# Reshaping a minibinder for a sugar transporter subunit

Our target is subunit IIA of a PTS lactose/cellobiose transporter from Clostridiaceae. Its site is a largely helical surface where leucines and an isoleucine lie among polar and charged side chains.

Here is the target: MDQELIALNLISNSGLARSLSFQALQKAREGNIEEARDLLKQASESSLLAHNAQTELIQKESDGESPEYSVLMVHAQDHLMTSLLAKDLIQEMILMYEKFDK

And here is our 92-residue starting binder: QMRIDELIEMMEELVALAKEAEKNGDDKETKEIIKLAEVLFKYMDPVREQEEEKSKDDGGSEEDKERAEWLIEEDLEDAELLLRILKRKLNQ

Structure prediction before any mutation:
Amino acid sequence: MDQELIALNLISNSGLARSLSFQALQKAREGNIEEARDLLKQASESSLLAHNAQTELIQKESDGESPEYSVLMVHAQDHLMTSLLAKDLIQEMILMYEKFDK
Amino acid sequence: QMRIDELIEMMEELVALAKEAEKNGDDKETKEIIKLAEVLFKYMDPVREQEEEKSKDDGGSEEDKERAEWLIEEDLEDAELLLRILKRKLNQ
């Protein structure tokens, strides 16, 4: 997969993971913990796809390919990291809602 | 700046173009473009729903509406960037 397609994969799958994570948080706030868990599972699946794209990029670099630096790829890295942080924090928040919902 | 309706139309056009390209060629890059277009379509569903809820004006606070507008605008800018790049690659 060319480097530009890897960046697009990172952006789109990270964005989906972030969006699903926030939807999960909203469901948990409404008391719908089961739906919140399902949405967070979907977010994790999208995060895995983004991680696989990142791993592919790292593998190409380790194989001696010189990846092109671009603003698009920097933007993609920002999406990857912020979406992972958001998902991790939201996962903890949902655990808190589960603990207090009972 | 592009409105969410225009982005949805571009998404639908992109998916149609990708499916036509798949019928004419079965290479790995075309299949990846189709997968990314489908991810983008799923990504846009929540943005579209948020836009529809905002337009209902059914008692949300002004701070909540302003925050929603900012998030929608950021998502729309990313979606437009992705659509333009994917369309360019499909035409290569």

All the structures and binding effects we discuss come from computation, not measurement. Each round mutates the best binder so far, which we call the parent. At the outset, that parent cannot be placed reliably on the target.

## Round 1

We begin with p.Glu32Asp + p.Leu82Pro, in binder helices 2 and 3, with no trustworthy contacts to guide us. The pair is predicted to be deleterious. Placement remains uncertain, and proline may disrupt helix 3, though the two mutations cannot be separated.

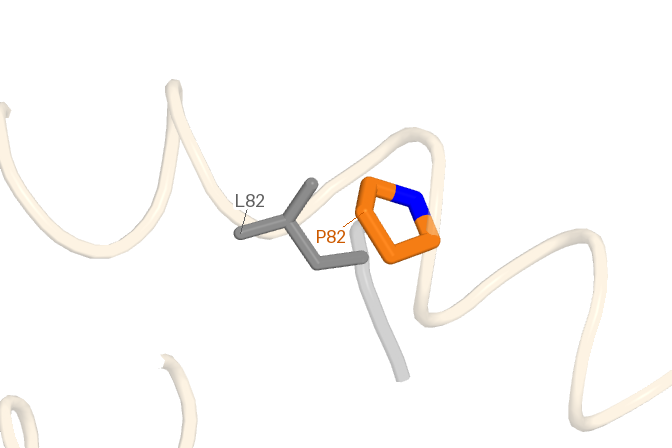
Here p.Leu82Pro appears with the old binder overlaid on the new pose, old side chain gray and new orange; target residues, blue in close-ups, are too distant to draw. In every panel, a dashed line is a polar contact in that particular model; the text follows the consensus of the predictions, so the two can differ.

## Round 2

Next comes p.Lys89Arg, near the end of helix 3, where the lysine has no assignable partner. Predicted binding is stronger, and this becomes the parent. The binder now has a defined position, with Arg89 forming salt bridges to target Asp2 and Glu4 and resting against Leu5. Arginine's broad guanidinium group probably helps it engage both acids.

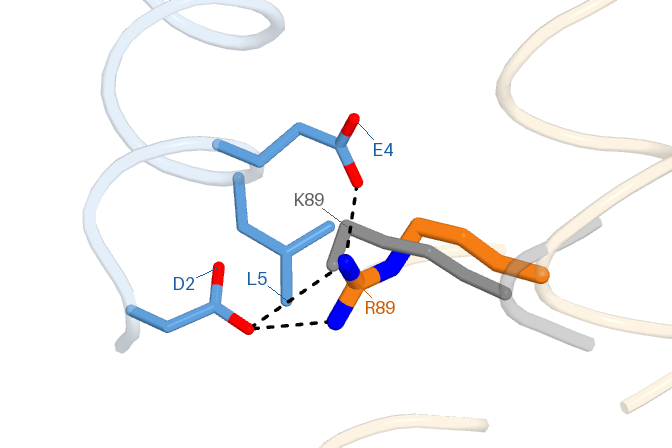
We see p.Lys89Arg with target Asp2, Glu4 and Leu5.

## Round 3

Consider p.Ile85His + p.Arg89Ser. In helix 3, Ile85 lies against target Glu4, Leu8 and Leu72, while Arg89 holds its salt bridges. This variant is predicted to bind worse. It has no dependable placement, plausibly because serine cannot bridge the acids and histidine suits the leucines poorly.

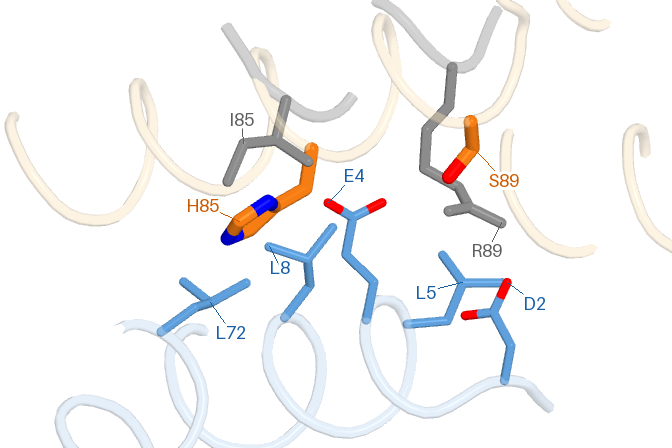
Overlaid on the parent's pose, p.Ile85His + p.Arg89Ser appears with target Asp2, Glu4, Leu5, Leu8 and Leu72.

## Round 4

In helix 2, p.Glu29Leu replaces a glutamate touching target Leu5. The modelled interaction gets much weaker, and the binding arrangement becomes uncertain. Leucine beside leucine sounds reasonable, so that contact does not explain the loss.

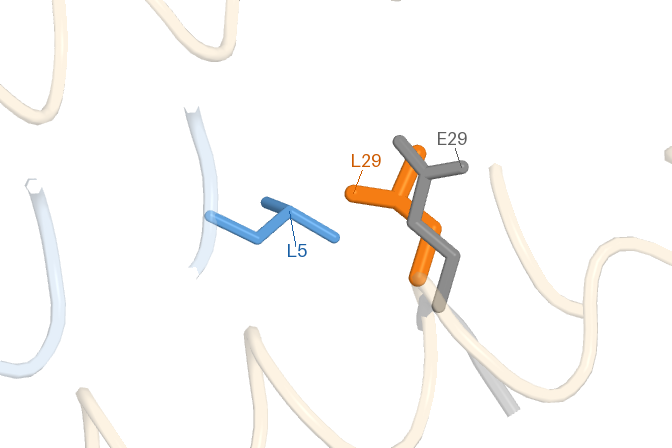
Target Leu5 accompanies p.Glu29Leu.

## Round 5

With p.Leu86Asp + p.Arg89Ala, we alter helix 3's contacts with target Leu8 and with Asp2, Glu4 and Leu5, respectively. Predicted binding is weaker. No clear pose emerges; the lost salt bridges, a charge beside a hydrophobic patch, or both could be responsible.

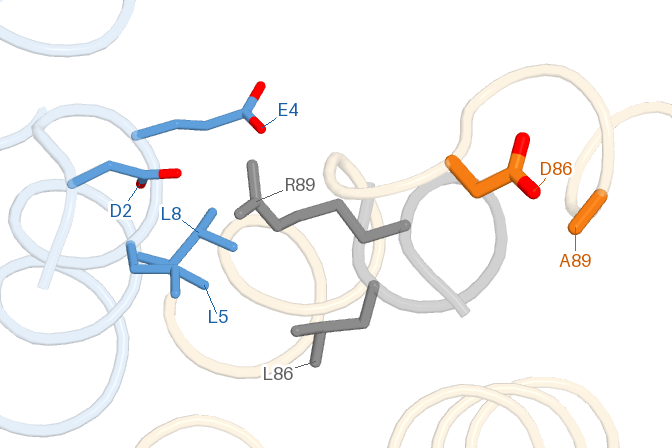
On the parent's pose, p.Leu86Asp + p.Arg89Ala is drawn with target Asp2, Glu4, Leu5 and Leu8.

## Round 6

Staying in helix 3, we have p.Leu82Ala + p.Ile85Leu. Leu82 covers target Leu8, Ile11 and Ser12, and Ile85 meets target Glu4, Leu8 and Leu72. The pair is predicted to be neutral, so the parent stays. Ala82 only grazes target Leu8 and Ser12, but Leu85 still reaches both target leucines, perhaps preserving enough hydrophobic contact.

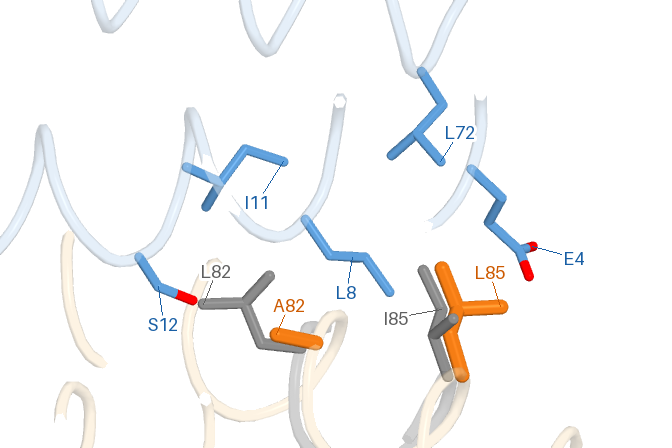
Target Glu4, Leu8, Ile11, Ser12 and Leu72 accompany p.Leu82Ala + p.Ile85Leu.

## Round 7

Now p.Val39Ile enlarges a helix 2 residue facing target Ser12, Asn13 and Leu16. Predicted binding hardly changes, and we keep valine. Isoleucine touches only the first two, so its extra carbon apparently adds nothing useful.

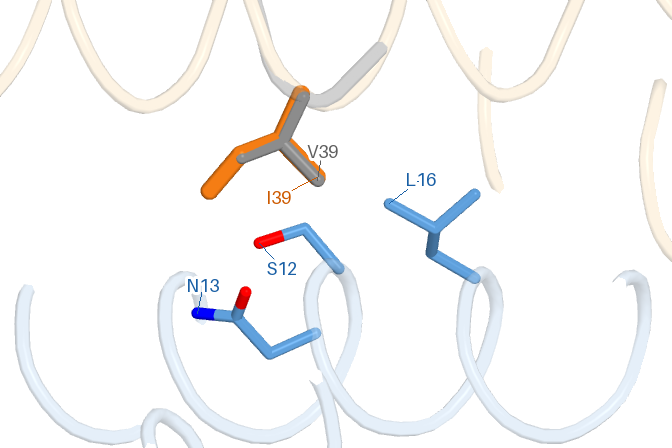
We see p.Val39Ile with target Ser12, Asn13 and Leu16.

## Round 8

Take p.Asp75Val + p.Ile85Val, both in helix 3. Asp75 pairs with target Arg18, and Ile85 contacts target Glu4, Leu8 and Leu72. The variant is far inferior by the score, and cannot be positioned reliably. Valine may suit the polar surroundings of position 75 poorly, or fall short at 85.

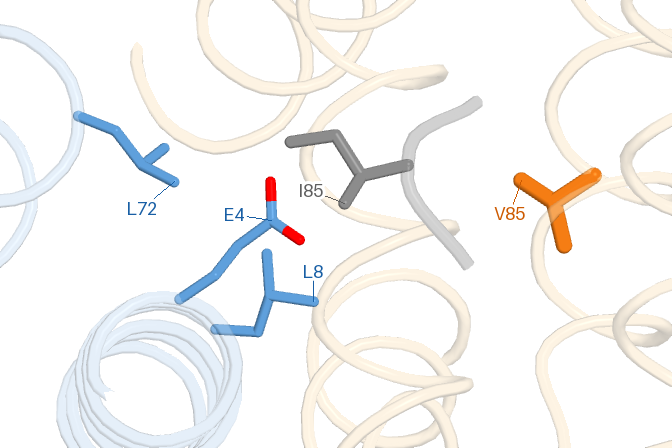
Laid onto the parent's pose, p.Ile85Val appears with target Glu4, Leu8 and Leu72.

## Round 9

In p.Pro46Tyr + p.Leu86Ala, the helix 2 proline touches target Gln23 and the leucine touches target Leu8. The modelled interaction stays about the same, and neither mutation is kept. Tyr46 reaches target Ser19 and Gln23, while Ala86 has no lasting partner and binder Leu36 loses target Asn9. Gains and losses may cancel.

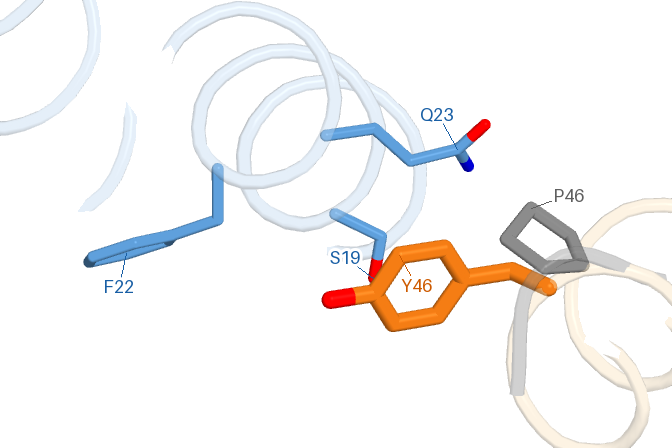
Target Ser19, Phe22 and Gln23 accompany p.Pro46Tyr.

## Round 10

Back in helix 3, we have p.Asp78Pro + p.Leu82Val. Asp78 hydrogen-bonds to target His75 and His79, and Leu82 sits on target Leu8, Ile11 and Ser12. The pair is predicted to be strongly deleterious. The pose becomes uncertain, and proline is a likely contributor, since it cannot make those bonds and tends to distort helices.

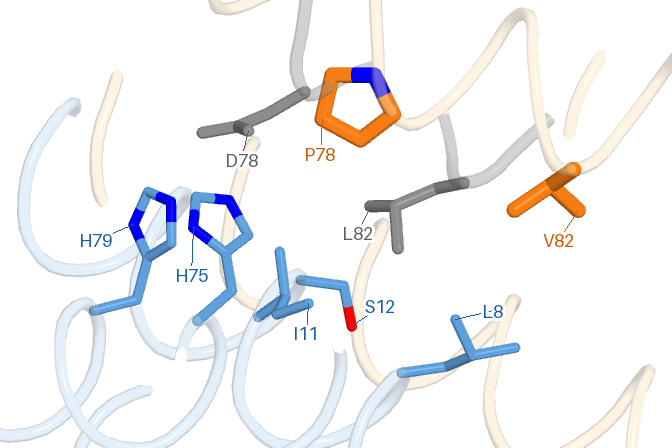
On the parent's pose, p.Asp78Pro + p.Leu82Val appears with target Leu8, Ile11, Ser12, His75 and His79.

## Round 11

The mutation p.Glu49Asp shortens a helix 2 residue with no persistent target contact. It is predicted to be neutral and is left behind. Aspartate finds no partner either, which probably explains the indifference.

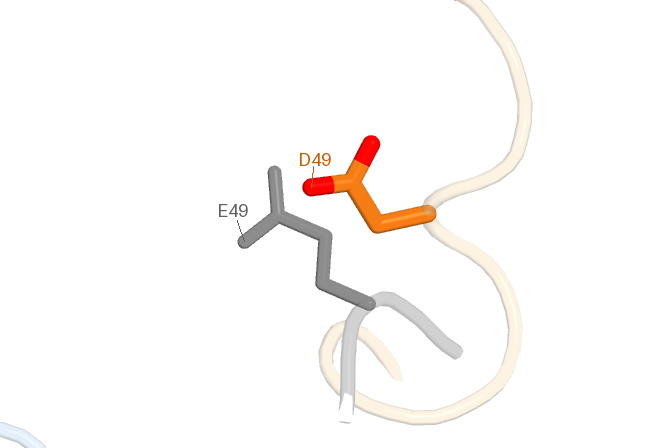
No target residue is near enough to draw beside p.Glu49Asp.

## Round 12

Next is p.Leu36Pro + p.Arg89Asn. Leu36, in helix 2, rests on target Leu8 and Asn9, while Arg89 bridges target Asp2 and Glu4. Predicted binding is much weaker. We lose any reliable placement, possibly through both a distorted helix and the missing positive charge.

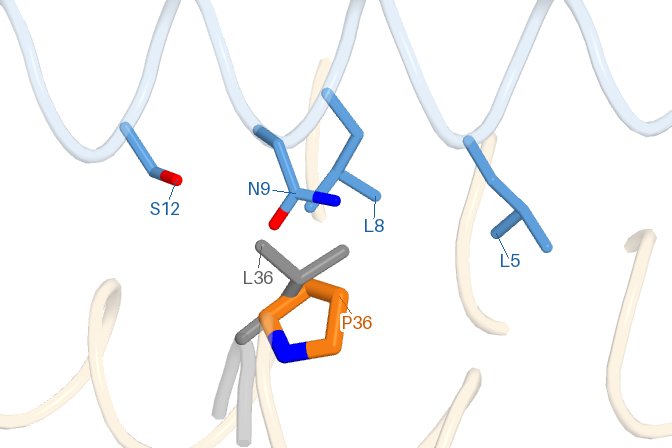
We see p.Leu36Pro with target Leu5, Leu8, Asn9 and Ser12.

## Round 13

Both contacting helices change in p.Tyr43Arg + p.Asp75Asn. Tyr43 lies over target Gly15, Leu16 and Ser19, and Asp75 forms a salt bridge with target Arg18. The pair is predicted to be beneficial and becomes the parent.

Arg43 retains target Gly15 and Leu16, while Asn75 hydrogen-bonds to target Ser19. Elsewhere, binder Pro46 shifts from target Gln23 to Ser19, and binder Glu49 gains a hydrogen bond to Gln23. The new polar contacts may outweigh binder Asp78 losing its bond to target His75 and binder Glu53 approaching the like-charged target Glu30. Neither mutation can claim sole credit.

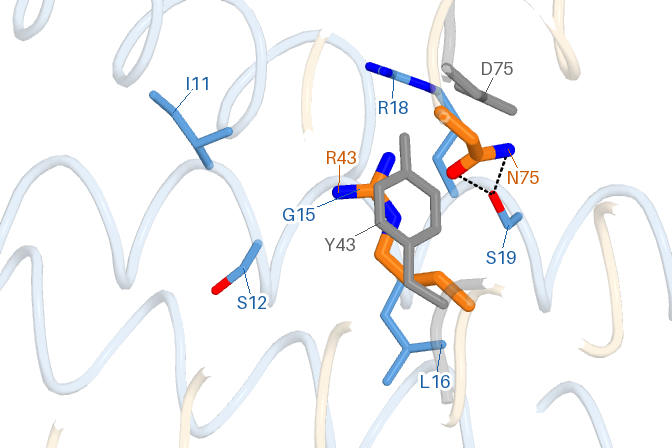
Target Ile11, Ser12, Gly15, Leu16, Arg18 and Ser19 accompany p.Tyr43Arg + p.Asp75Asn.

## Round 14

Consider p.Leu36Asn + p.Glu49Gln. Leu36 touches target Leu8 and Asn9; Glu49 now bonds to target Gln23 and pairs with Lys27. Predicted binding is essentially unchanged, so the parent stands. Asn36 keeps target Leu8 and hydrogen-bonds to Asn9 and Ser12, and binder Glu32 also bonds to Asn9. Gln49 disengages, perhaps offsetting those gains.

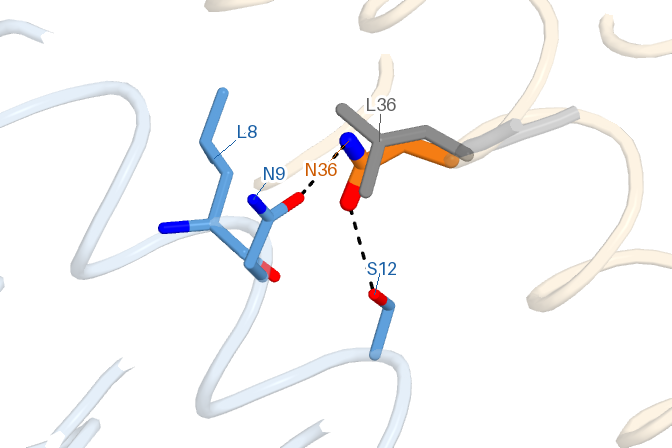
We see p.Leu36Asn with target Leu8, Asn9 and Ser12.

## Round 15

Within helix 2, p.Ile33Met + p.Pro46Val replaces an isoleucine without a regular target partner and a proline touching target Ser19. This variant is predicted to bind far better and becomes the parent.

Val46 meets both target Ser19 and Gln23, binder Leu71 gains Ser19, and binder Glu29 nears the like-charged target Asp2. Removing proline may regularize the helix. Met33 makes no consistent target contact, but could contribute through the binder's own packing.

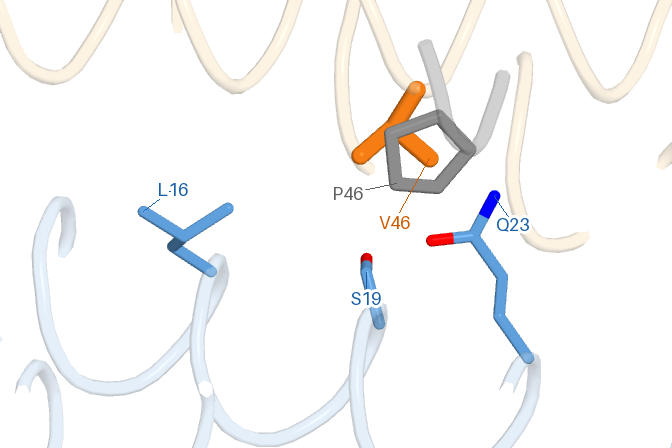
Target Leu16, Ser19 and Gln23 accompany p.Pro46Val.

## Round 16

In the same helix we have p.Leu36His + p.Val47Asn. Leu36 contacts target Leu8 and Asn9, whereas Val47 has no stable target partner. The modelled interaction gets much weaker. His36 keeps both neighbors and Asn47 bonds to target Ser19, but binder Arg43 loses hydrogen bonds to the backbone of target Ile11 and Ser12. Binder Lys54 also approaches target Arg29, so repulsion may compound that loss.

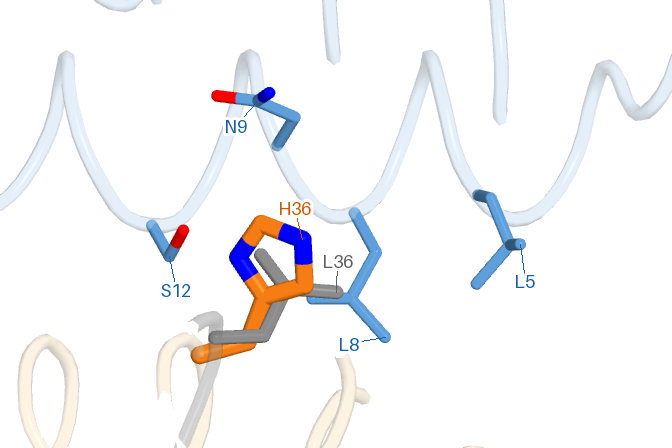
We see p.Leu36His with target Leu5, Leu8, Asn9 and Ser12.

## Round 17

Now take p.Leu36His + p.Val39Ile, with Leu36 on target Leu8 and Asn9, and Val39 on target Ser12, Asn13 and Leu16. This variant is predicted to bind far worse. His36 adds hydrogen bonds to target Asn9 and Ser12, yet Ile39 misses target Asn13 and binder Arg43 loses its bond to the Ser12 backbone. Because p.Val39Ile was neutral in an earlier parent, suspicion falls on histidine.

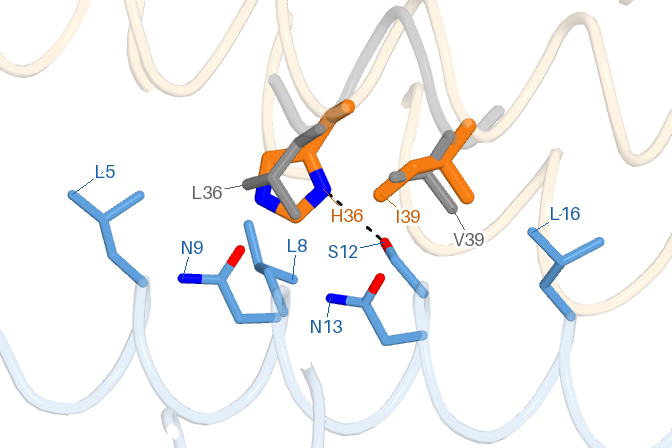
Target Leu5, Leu8, Asn9, Ser12, Asn13 and Leu16 accompany p.Leu36His + p.Val39Ile.

## Round 18

In p.Glu29Val + p.Leu36His, the glutamate touches target Leu5 near Asp2, and the leucine again meets target Leu8 and Asn9. The pair is far inferior by the score. Val29 disengages, and although His36 keeps its neighbors, binder Arg43 again loses the target Ser12 backbone. The bulky ring may disturb the fit, though histidine is never tested alone.

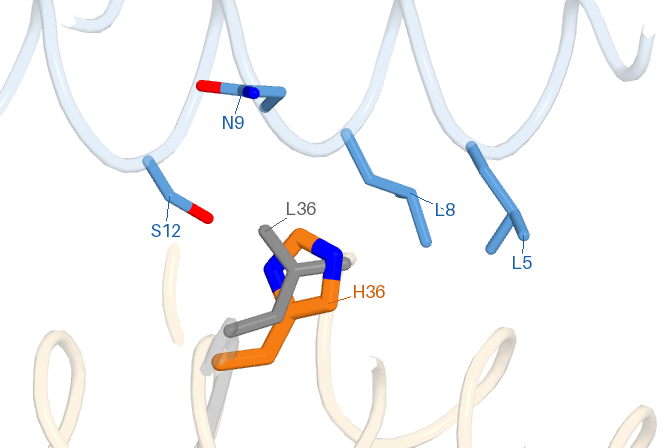
Here p.Leu36His is drawn with target Leu5, Leu8, Asn9 and Ser12.

## What this target wants

The best design comes from round 15 and carries p.Ile33Met + p.Tyr43Arg + p.Pro46Val + p.Asp75Asn + p.Lys89Arg. It is predicted to bind far better than the start, with a confidently modelled interface.

Its sequence is: QMRIDELIEMMEELVALAKEAEKNGDDKETKEMIKLAEVLFKRMDVVREQEEEKSKDDGGSEEDKERAEWLIEENLEDAELLLRILKRRLNQ

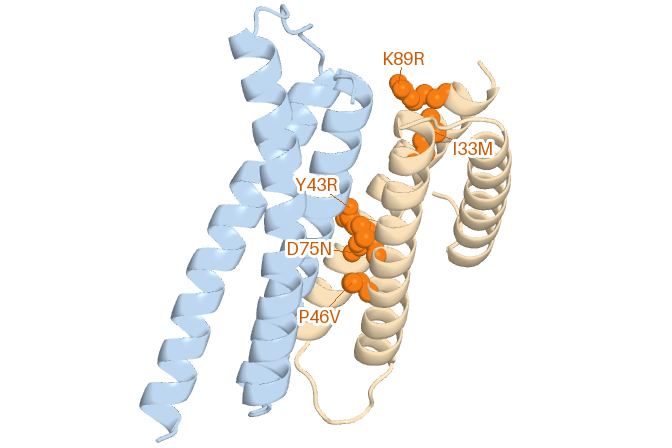
The whole complex shows the target in pale blue, the binder in pale orange and the mutated side chains as orange spheres.

The predictions favor arginine at binder position 89, facing target Asp2 and Glu4; this is our only isolated gain. Around target Leu8 they favor aliphatic side chains at binder positions 36, 82, 85 and 86, although some paired changes tolerate alanine at 82 or 86, or asparagine at 36.

Further along, the favored binder sets Val39 against target Leu16 and Val46 against target Ser19 and Gln23. It offers hydrogen bonds from Arg43 to the target backbone, Asn75 to target Ser19, Glu49 to target Gln23 and Asp78 to target His79. Its Asp64 and Glu74, never varied, pair with target Arg29 and Arg18.

The predictions disfavor leucine at binder position 29 and, with the caution due to paired mutations, histidine at 36, proline within the contacting helices, and giving up Arg89.